# Editing a minibinder against a bacterial TGS domain

The binder covered an exposed edge of the target's β-sheet and the helices flanking it, laying a strand along the sheet and a long helix beside it. The target was a TGS domain-containing protein from an Alphaproteobacteria bacterium, and the binder was a 66-residue miniprotein. All structures and binding outcomes here were computed, not measured.

Target sequence: MKDIGLNKTGINKLIREGYDLLKLETFFTSGPKESRAWTIKKNTPAPKAASIIHTDFEKNFIRAEAVTCEDFIKYGSAEKCKENGKLRIEGKDYVVKDGDVLYFRVNP

Starting binder: GSEEDRAERAFELMEKYAEKGYKVTPESTKDNPSFVFDNTGPGGSKSESIKAAKEFIEELLRIFLQ

The predicted pose of the binder on its target:
């Protein structure tokens, strides 16, 4: 039997995360196994945003490849977005915009 | 209260996406919440997963803005 009821801890966590989203921006990543929605503070530069994924990404940051969600959905992939002139190459001073689909290029 | 009602609507939203084949798991650290859209959904399409993620976030925000 599946229990779909929320317990007190689960309810409080969901409420907190919902209200946190109101104060944050969201960017997306699209990998081979999953897509993720990541949250960051407003006015976060790209290397700092990359650190949310892995702590090493900030210091190893080379560039961000950015596409809007709308273009990603319209063209089907970042590669198709590039072919249509919609993929942006952004450096370390780029402030991440809400709704960006990002791929971070970092030093291994 | 109304916060409990919002939490129930958020849970129902997560169930809606699970029925579409997306496992929506809120992964929270003490700093930043994130939401995983497992690509085990139908077709495994990257554009459909991003569409689902974008729509989920927009719907979730609407729940807590009202």
């Amino acid at each position: 039997m599946k229990d779909i009821g929320l317990n007190k801890t689960g309810i409080n966590k969901l409420i907190r995360e919902g209200y946190d989203l109101l104060k944050l921006e969201t960017f997306f990543t699209s990998g081979p196994k999953e897509s993720r929605a990541w949250t960051i503070k407003k006015n976060t530069p790209a290397p700092k945003a990359a650190s949310i994924i892995h702590t090493d990404f900030e210091k190893n940051f080379i560039r961000a490849e950015a596409v809007t969600c709308e273009d990603f959905i319209k063209y089907g992939s970042a590669e198709k977005c590039k072919e249509n002139g919609k993929l942006r190459i952004e450096g370390k001073d780029y402030v991440v915009k809400d709704g960006d689909v990002l791929y971070f290029r970092v030093n291994p | 209260g109304s916060e409990e009602d919002r939490a129930e609507r958020a849970f129902e939203l997560m169930e809606k996406y699970a029925e579409k084949g997306y496992k929506v798991t809120p992964e929270s650290t003490k700093d930043n919440p994130s939401f995983v859209f497992d690509n085990t959904g139908p077709g495994g399409s990257k554009s459909e997963s991003i569409k689902a993620a974008k729509e989920f976030i927009e719907e979730l925000l609407r729940i807590f803005l009202q």

Each variant was built on the best design so far, called the parent, and compared with it. Residues belong to the binder unless marked as the target's.

1. The first variant changed Asp38 to Asn and Leu60 to Met. Asp38, on the binder's second strand, grazed target Lys33 and Glu34, while Leu60, on the second helix, rested against target Leu21. In the prediction, the pair seemed to leave complex formation unaffected, and neither edit was kept. Both new residues had the same partners as before, although Asn39 lost a hydrogen bond. Methionine probably offered a similar nonpolar surface to leucine.

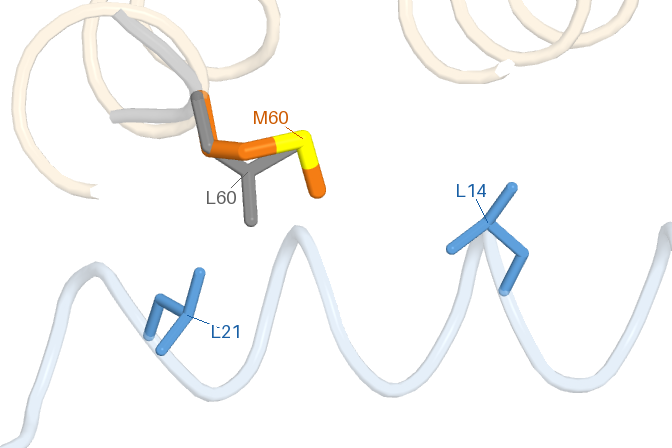
Leu60 to Met beside target Leu14 and Leu21, with the old side chain gray, the new one orange and target residues blue. Dashes in these pictures mark polar contacts in a single prediction; the text counts only contacts that most of the models share.

2. Ser28 went to His and Ile50 to Tyr. Ser28 lay at the fringe of the interface, whereas Ile50, on the second helix, nestled among target Phe28, Ser30, Ser35, Phe72 and Val101. Predicted binding was far worse than the parent's, and the variant was dropped. It could not be placed reliably on the target. Tyrosine may have been too large for the pocket, though the histidine could have contributed.

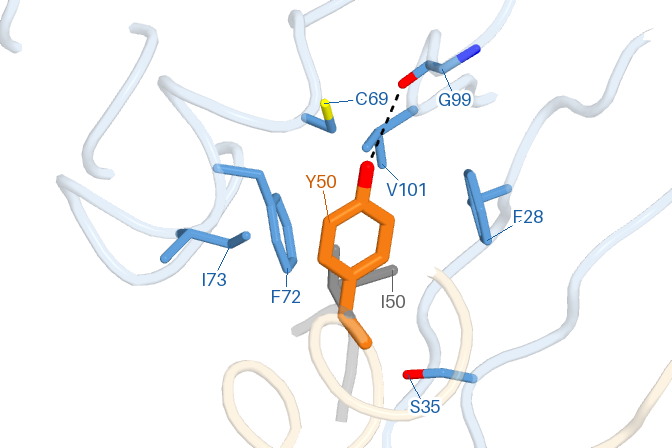
Ile50 to Tyr among target Phe28, Ser35, Phe72 and Val101.

3. This variant combined Phe35 to Leu, Phe37 to Leu, Lys54 to Glu and Leu60 to Ala. The phenylalanines paired through their backbones with target Ala37 and Ser35, respectively. Phe35 and Leu60 touched target Leu21, and Lys54 touched target Cys69. The computed verdict was greatly reduced binding, so the parent stayed. No dependable complex emerged. Shrinking three hydrophobic side chains together plausibly hollowed out the packing between strand, helix and target.

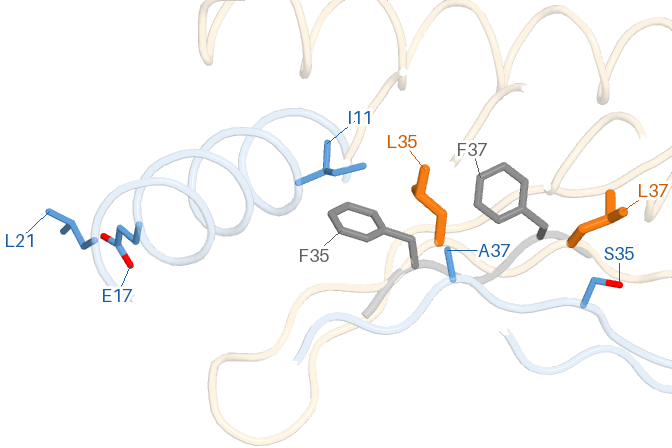
Phe35 to Leu and Phe37 to Leu near target Leu21, Ser35 and Ala37.

4. Asn39 to Tyr was tried alone. The asparagine touched target Lys33 and Glu34 and hydrogen-bonded to the backbone of target Pro32 and Lys33. Engagement with the target was predicted to be preserved, and the edit was not adopted. Tyrosine retained only the backbone pairing with target Lys33, while Ser49 gained a hydrogen bond to target Ser35. The asparagine side chain therefore seemed dispensable.

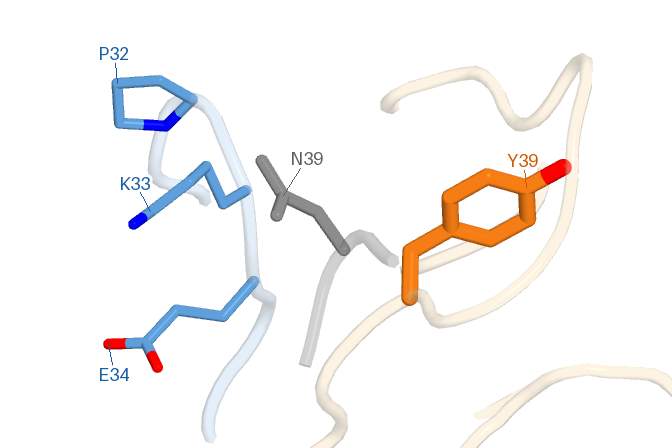
Asn39 to Tyr beside target Pro32, Lys33 and Glu34.

5. The edits were Glu27 to Arg, Asn32 to Leu, Asp38 to Val and Lys46 to Gln. Glu27 formed a salt bridge with target Arg36, Asn32 and Asp38 made only glancing contacts, and Lys46, on the second helix, leaned on target Phe72. With these edits the modelled complex strengthened, and all four passed into a new parent. The binder shifted and gave up the salt bridge. Leu32 settled against target Thr39, and Gln46 added a hydrogen bond to the backbone of target Gly31. A neutral amide may suit that loop, but no single edit could be credited.

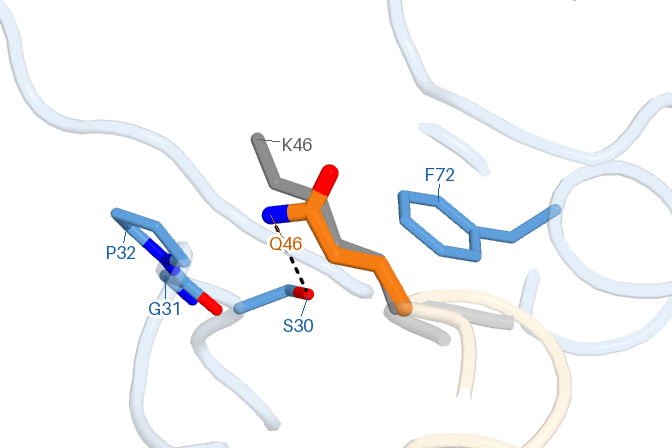
Lys46 to Gln near target Ser30, Gly31, Pro32 and Phe72.

6. Phe37 became Tyr and Phe64 became Glu. Phe37 lay against target Ser35, and Phe64, near the end of the second helix, covered target Ile15 and Leu21. The variant was a weaker predicted binder than the parent and was discarded. In a shifted pose, Tyr37 kept its backbone pairing but not its packing, and Glu64 left both hydrophobic partners, making only a backbone hydrogen bond to target Arg16. Both sites probably preferred nonpolar side chains.

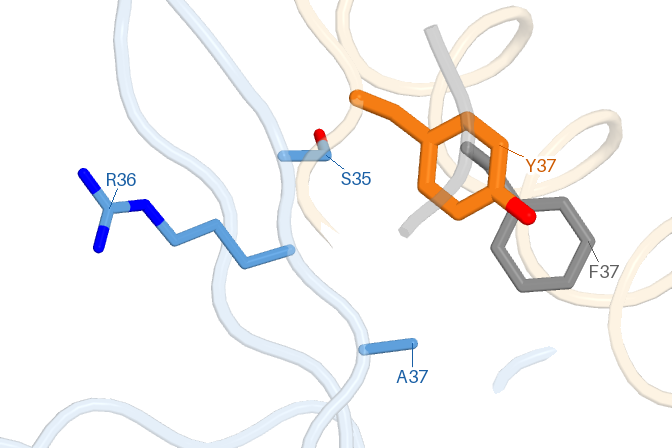
Phe37 to Tyr beside target Ser35, Arg36 and Ala37.

7. Phe37 to Arg was the sole edit, at the residue that paired with and rested on target Ser35. Relative to the parent, it seemed to strongly disfavor complex formation in the model and was rejected. Arg37 formed a salt bridge with target Glu34, but sat near the like charge of target Arg36 and lost the backbone pairing. The strand slipped, with Ser34 now pairing with target Thr39 and Val36 with target Ala37. Phenylalanine probably helped hold the strand in register, something the salt bridge could not replace.

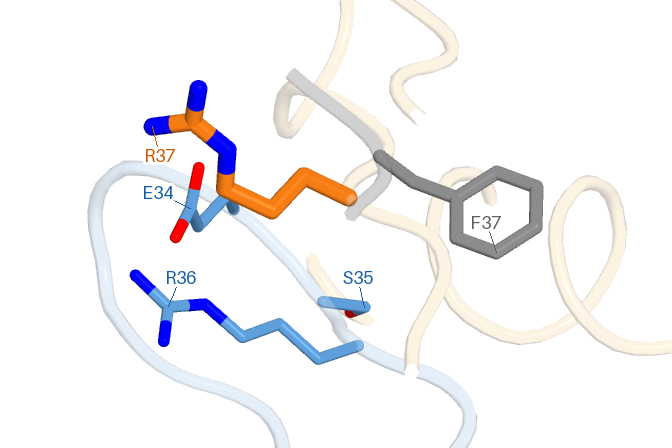
Phe37 to Arg near target Glu34, Ser35 and Arg36, with the two binders superimposed.

8. This variant carried Phe11 to Met, Pro33 to Glu, Leu61 to Met and Phe64 to Trp. Phe11, on the first helix, touched target Asn7, Lys8 and Ile11. Pro33 contacted target Leu14 and hydrogen-bonded to target Thr39, Leu61 met target Leu21, and Phe64 met target Ile15 and Leu21. Computed binding was worse than the parent's, and nothing was kept. Met61 and Trp64 retained their partners, and Met11 moved to target Leu6. Glu33 kept only the backbone pairing, so losing proline's compact nonpolar ring was one plausible cause.

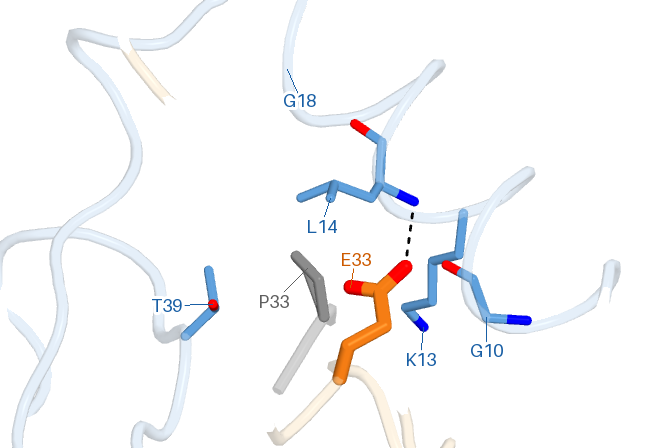
Pro33 to Glu near target Gly10, Leu14 and Thr39.

9. The edits were Val24 to Ile, Ser34 to Val, Ile50 to Lys and Ile57 to Val. Val24 brushed target Leu6, and Ser34 touched target Trp38. Ile50 filled the pocket by target Phe28 and Phe72, while Ile57 lay over target Thr26, Phe28 and Ala37. The predicted verdict was sharply reduced binding, and the parent remained. The model found no trustworthy placement. Burying a charge at position 50 was a likely problem, perhaps compounded by the shorter side chain at 57.

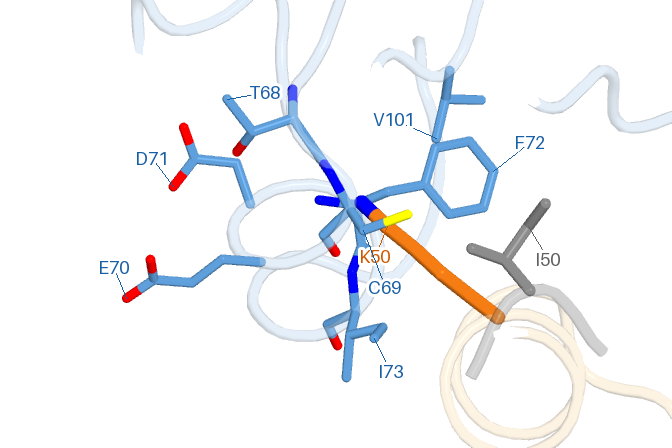
Ile50 to Lys near target Cys69, Phe72, Ile73 and Val101, with the two binders superimposed.

10. Ser49 to Thr added a methyl group to a second-helix residue that hydrogen-bonded to target Ser35. Engagement was expected to be enhanced, and this variant became the parent. Thr49 only skimmed target Ser35, and Ile50 lost touch with target Val101. Although the edit stood alone, the contacts did not explain the gain.

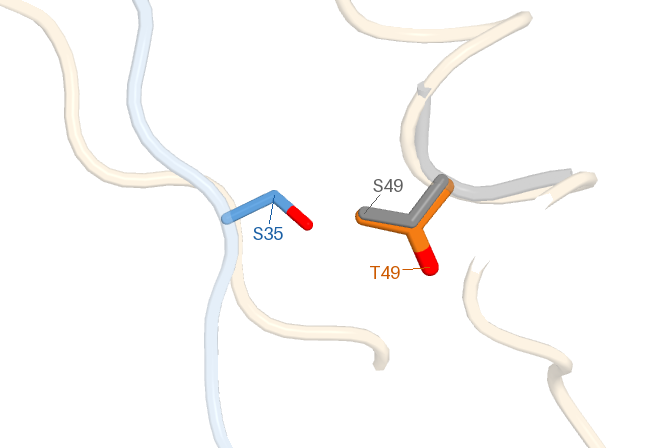
Ser49 to Thr beside target Ser35.

11. Phe11 went to Arg, Asp31 to Gly, Ser34 to Ala and Ser47 to Ala. Phe11 touched target Met1, Ile4 and Lys8, and Asp31, in a loop, had no lasting partner. Ser34 met target Trp38, and Ser47 faced target Phe72 and Gly76. The complex strengthened in the prediction, and all four edits were carried forward. Arg11 contacted target Leu6, Gly31 stayed free, Ala34 touched lightly and Ala47 kept serine's partners. Alanine may have steadied the helix and glycine eased the turn, since the contacts revealed little.

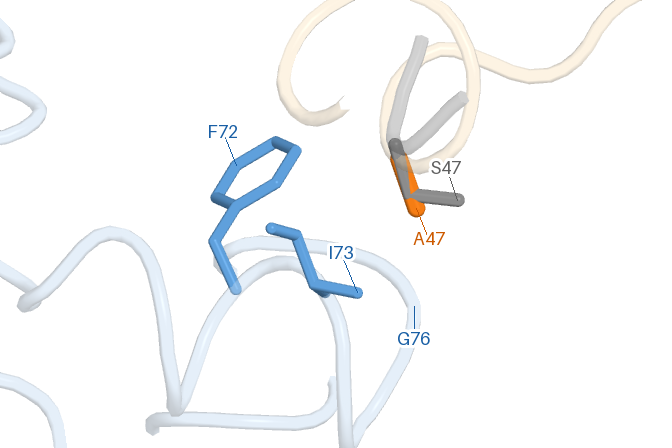
Ser47 to Ala facing target Phe72, Ile73 and Gly76.

12. Arg62 became Glu and Phe64 became Met. Arg62 had no regular target contact, and Phe64 now touched only target Ile15. The variant was no different from the parent in predicted binding and was set aside. Glu62 also stayed clear of the target, while Met64 reached target Leu14, Ile15 and Leu21. A flexible nonpolar chain apparently fitted, without a net benefit in this pairing.

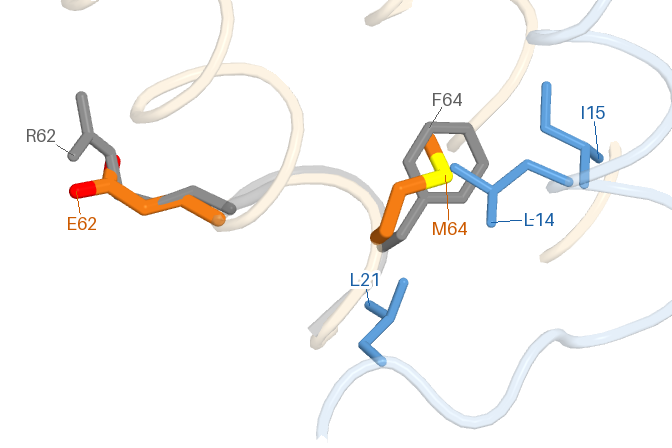
Phe64 to Met and Arg62 to Glu, shown with target Leu14, Ile15 and Leu21.

13. This variant combined Met14 to Leu, Ala47 to Arg, Ile50 to Tyr and Lys51 to Pro. Met14 had no steady partner. Ala47 faced target Phe72 and Gly76, Ile50 met target Phe28, Ser30 and Phe72, and Lys51 lay along target Ile73. The edits seemed to heavily disfavor the modelled complex and were dropped. The pose moved: Arg47 hydrogen-bonded to the backbone of target Ile73, neither it nor Tyr50 touched target Phe72, and Pro51 lost contact. Two bulky residues and a helix-breaking proline probably disrupted the fit.

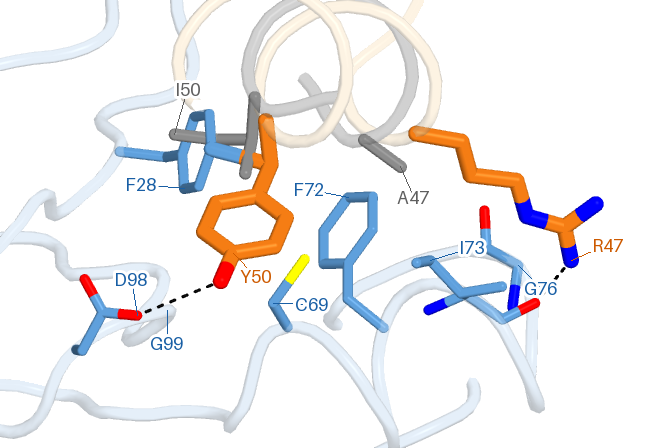
Ile50 to Tyr and Ala47 to Arg near target Phe28, Cys69, Phe72 and Ile73, with the two binders superimposed.

14. The edits were Arg27 to Glu, Gly44 to Lys, Gln46 to Lys and Ile57 to Glu. Arg27 grazed target Ile4, and Gly44 had no partner. Gln46 hydrogen-bonded to target Ser30 and Gly31, and Ile57 covered target Thr26, Phe28 and Ala37. Expected binding was far worse than the parent's, so none was retained. In the shifted complex, Glu27 regained its salt bridge to target Arg36, but Lys46 lost both hydrogen bonds and Glu57 touched only target Thr26. Placing a carboxylate on that largely nonpolar sheet was probably costly.

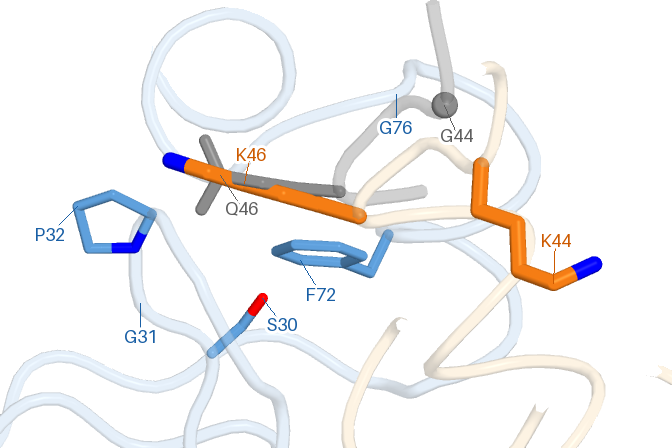
Gln46 to Lys and Gly44 to Lys near target Ser30, Gly31 and Phe72.

15. Arg11 went to Lys, Arg27 to Phe, Val38 to Tyr and Phe64 to Leu. Arg11 touched target Leu6 and Phe64 target Ile15, while Arg27 and Val38 were peripheral. The computed verdict was unchanged binding, and the parent was kept. Phe27 met target Trp38, Tyr38 hydrogen-bonded to target Glu34, and Leu64 touched target Ile15 and Leu21, whereas Lys11 lost contact. These rim contacts may have counted for little, or gains and losses may have cancelled.

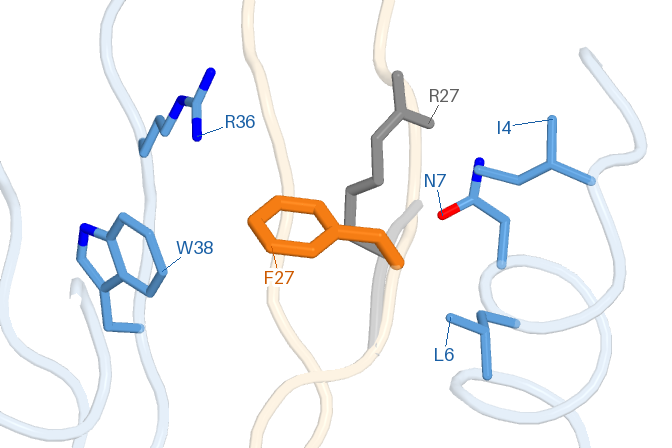
Arg27 to Phe near target Ile4, Arg36 and Trp38.

16. Leu61 to Met was made alone, where the second helix rested on target Leu21. Engagement was predicted to be preserved, and the edit was not taken up. Met61 kept the same partner, suggesting that either nonpolar chain could serve.

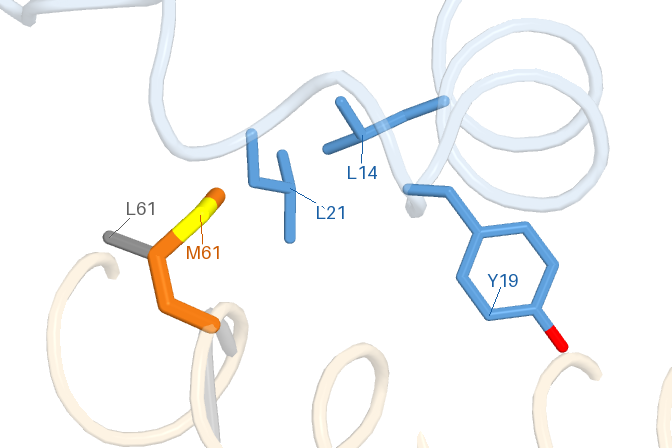
Leu61 to Met near target Leu14, Tyr19 and Leu21.

17. Thr29 became Ala and Phe64 became Met. Thr29, on the first strand, touched target Trp38 and Ile52, and Phe64 touched target Ile15. The modelled complex strengthened, making this variant the parent. Ala29 kept only target Trp38, while Met64 spanned target Leu14 and Ile15. Since Met64 had brought no gain in variant 12, the smaller residue at 29, or the combination, may have been responsible.

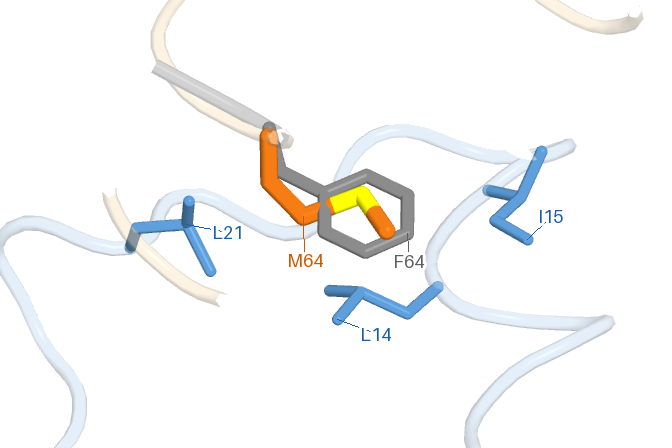
Phe64 to Met beside target Leu14, Ile15 and Leu21.

18. Ala29 returned to Thr and Gln46 to Lys. Ala29 touched target Trp38, while Gln46 hydrogen-bonded to target Ser30 and contacted target Gly31 and Phe72. The variant was a weaker predicted binder than the parent and was discarded. Thr29 regained target Ile52, but Lys46 kept only target Phe72. The lost hydrogen bond was a plausible cause, although the two reversals could not be separated.

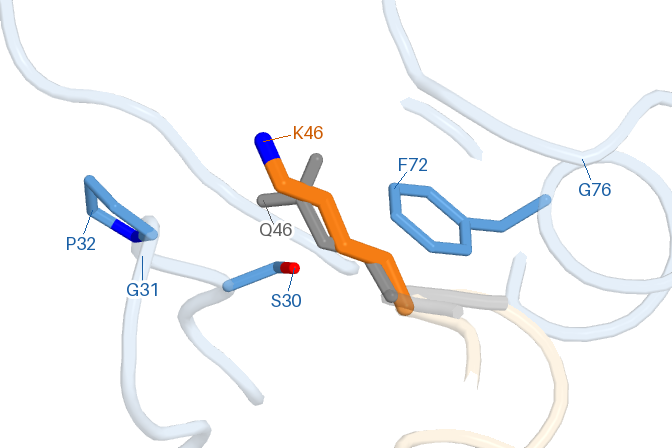
Gln46 to Lys near target Ser30, Gly31 and Phe72.

The best design overall was variant 17, which also carried the edits of variants 5, 10 and 11. It was predicted to bind far better than the starting design, with a confidently modelled interface.

Final binder: GSEEDRAERARELMEKYAEKGYKVTPRSAKGLPAFVFVNTGPGGSQAETIKAAKEFIEELLRIMLQ

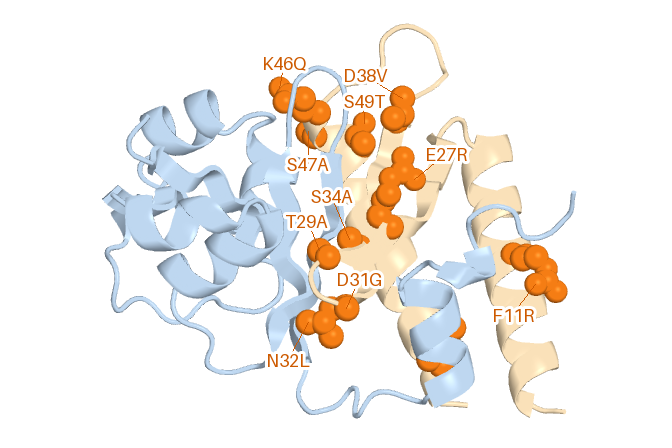
The final complex, with the target pale blue, the binder pale orange and side chains that differ from the start as orange spheres.

The predictions favored a binder strand held in register, with Pro33, Phe35 and Phe37 pairing with target Thr39, Ala37 and Ser35. Along the second helix they favored medium-sized hydrophobic side chains: Ile50 between target Phe28 and Phe72, Ile57 over the sheet, Leu or Met at 61 against target Leu21, and a nonpolar residue such as Met at 64 by target Leu14 and Ile15. The best design also had a neutral hydrogen-bonding Gln46, Thr49, and small residues at 29, 34 and 47, though only Thr49 was tested alone.

The clearest edit to avoid was arginine at 37. On the evidence of combined edits, the predictions also disfavored charges at 33, 50, 57 and 64, tyrosine at 50, a return to lysine at 46, proline within the second helix, and shrinking several core side chains at once. An added salt bridge did not make up for lost packing and strand pairing in these models.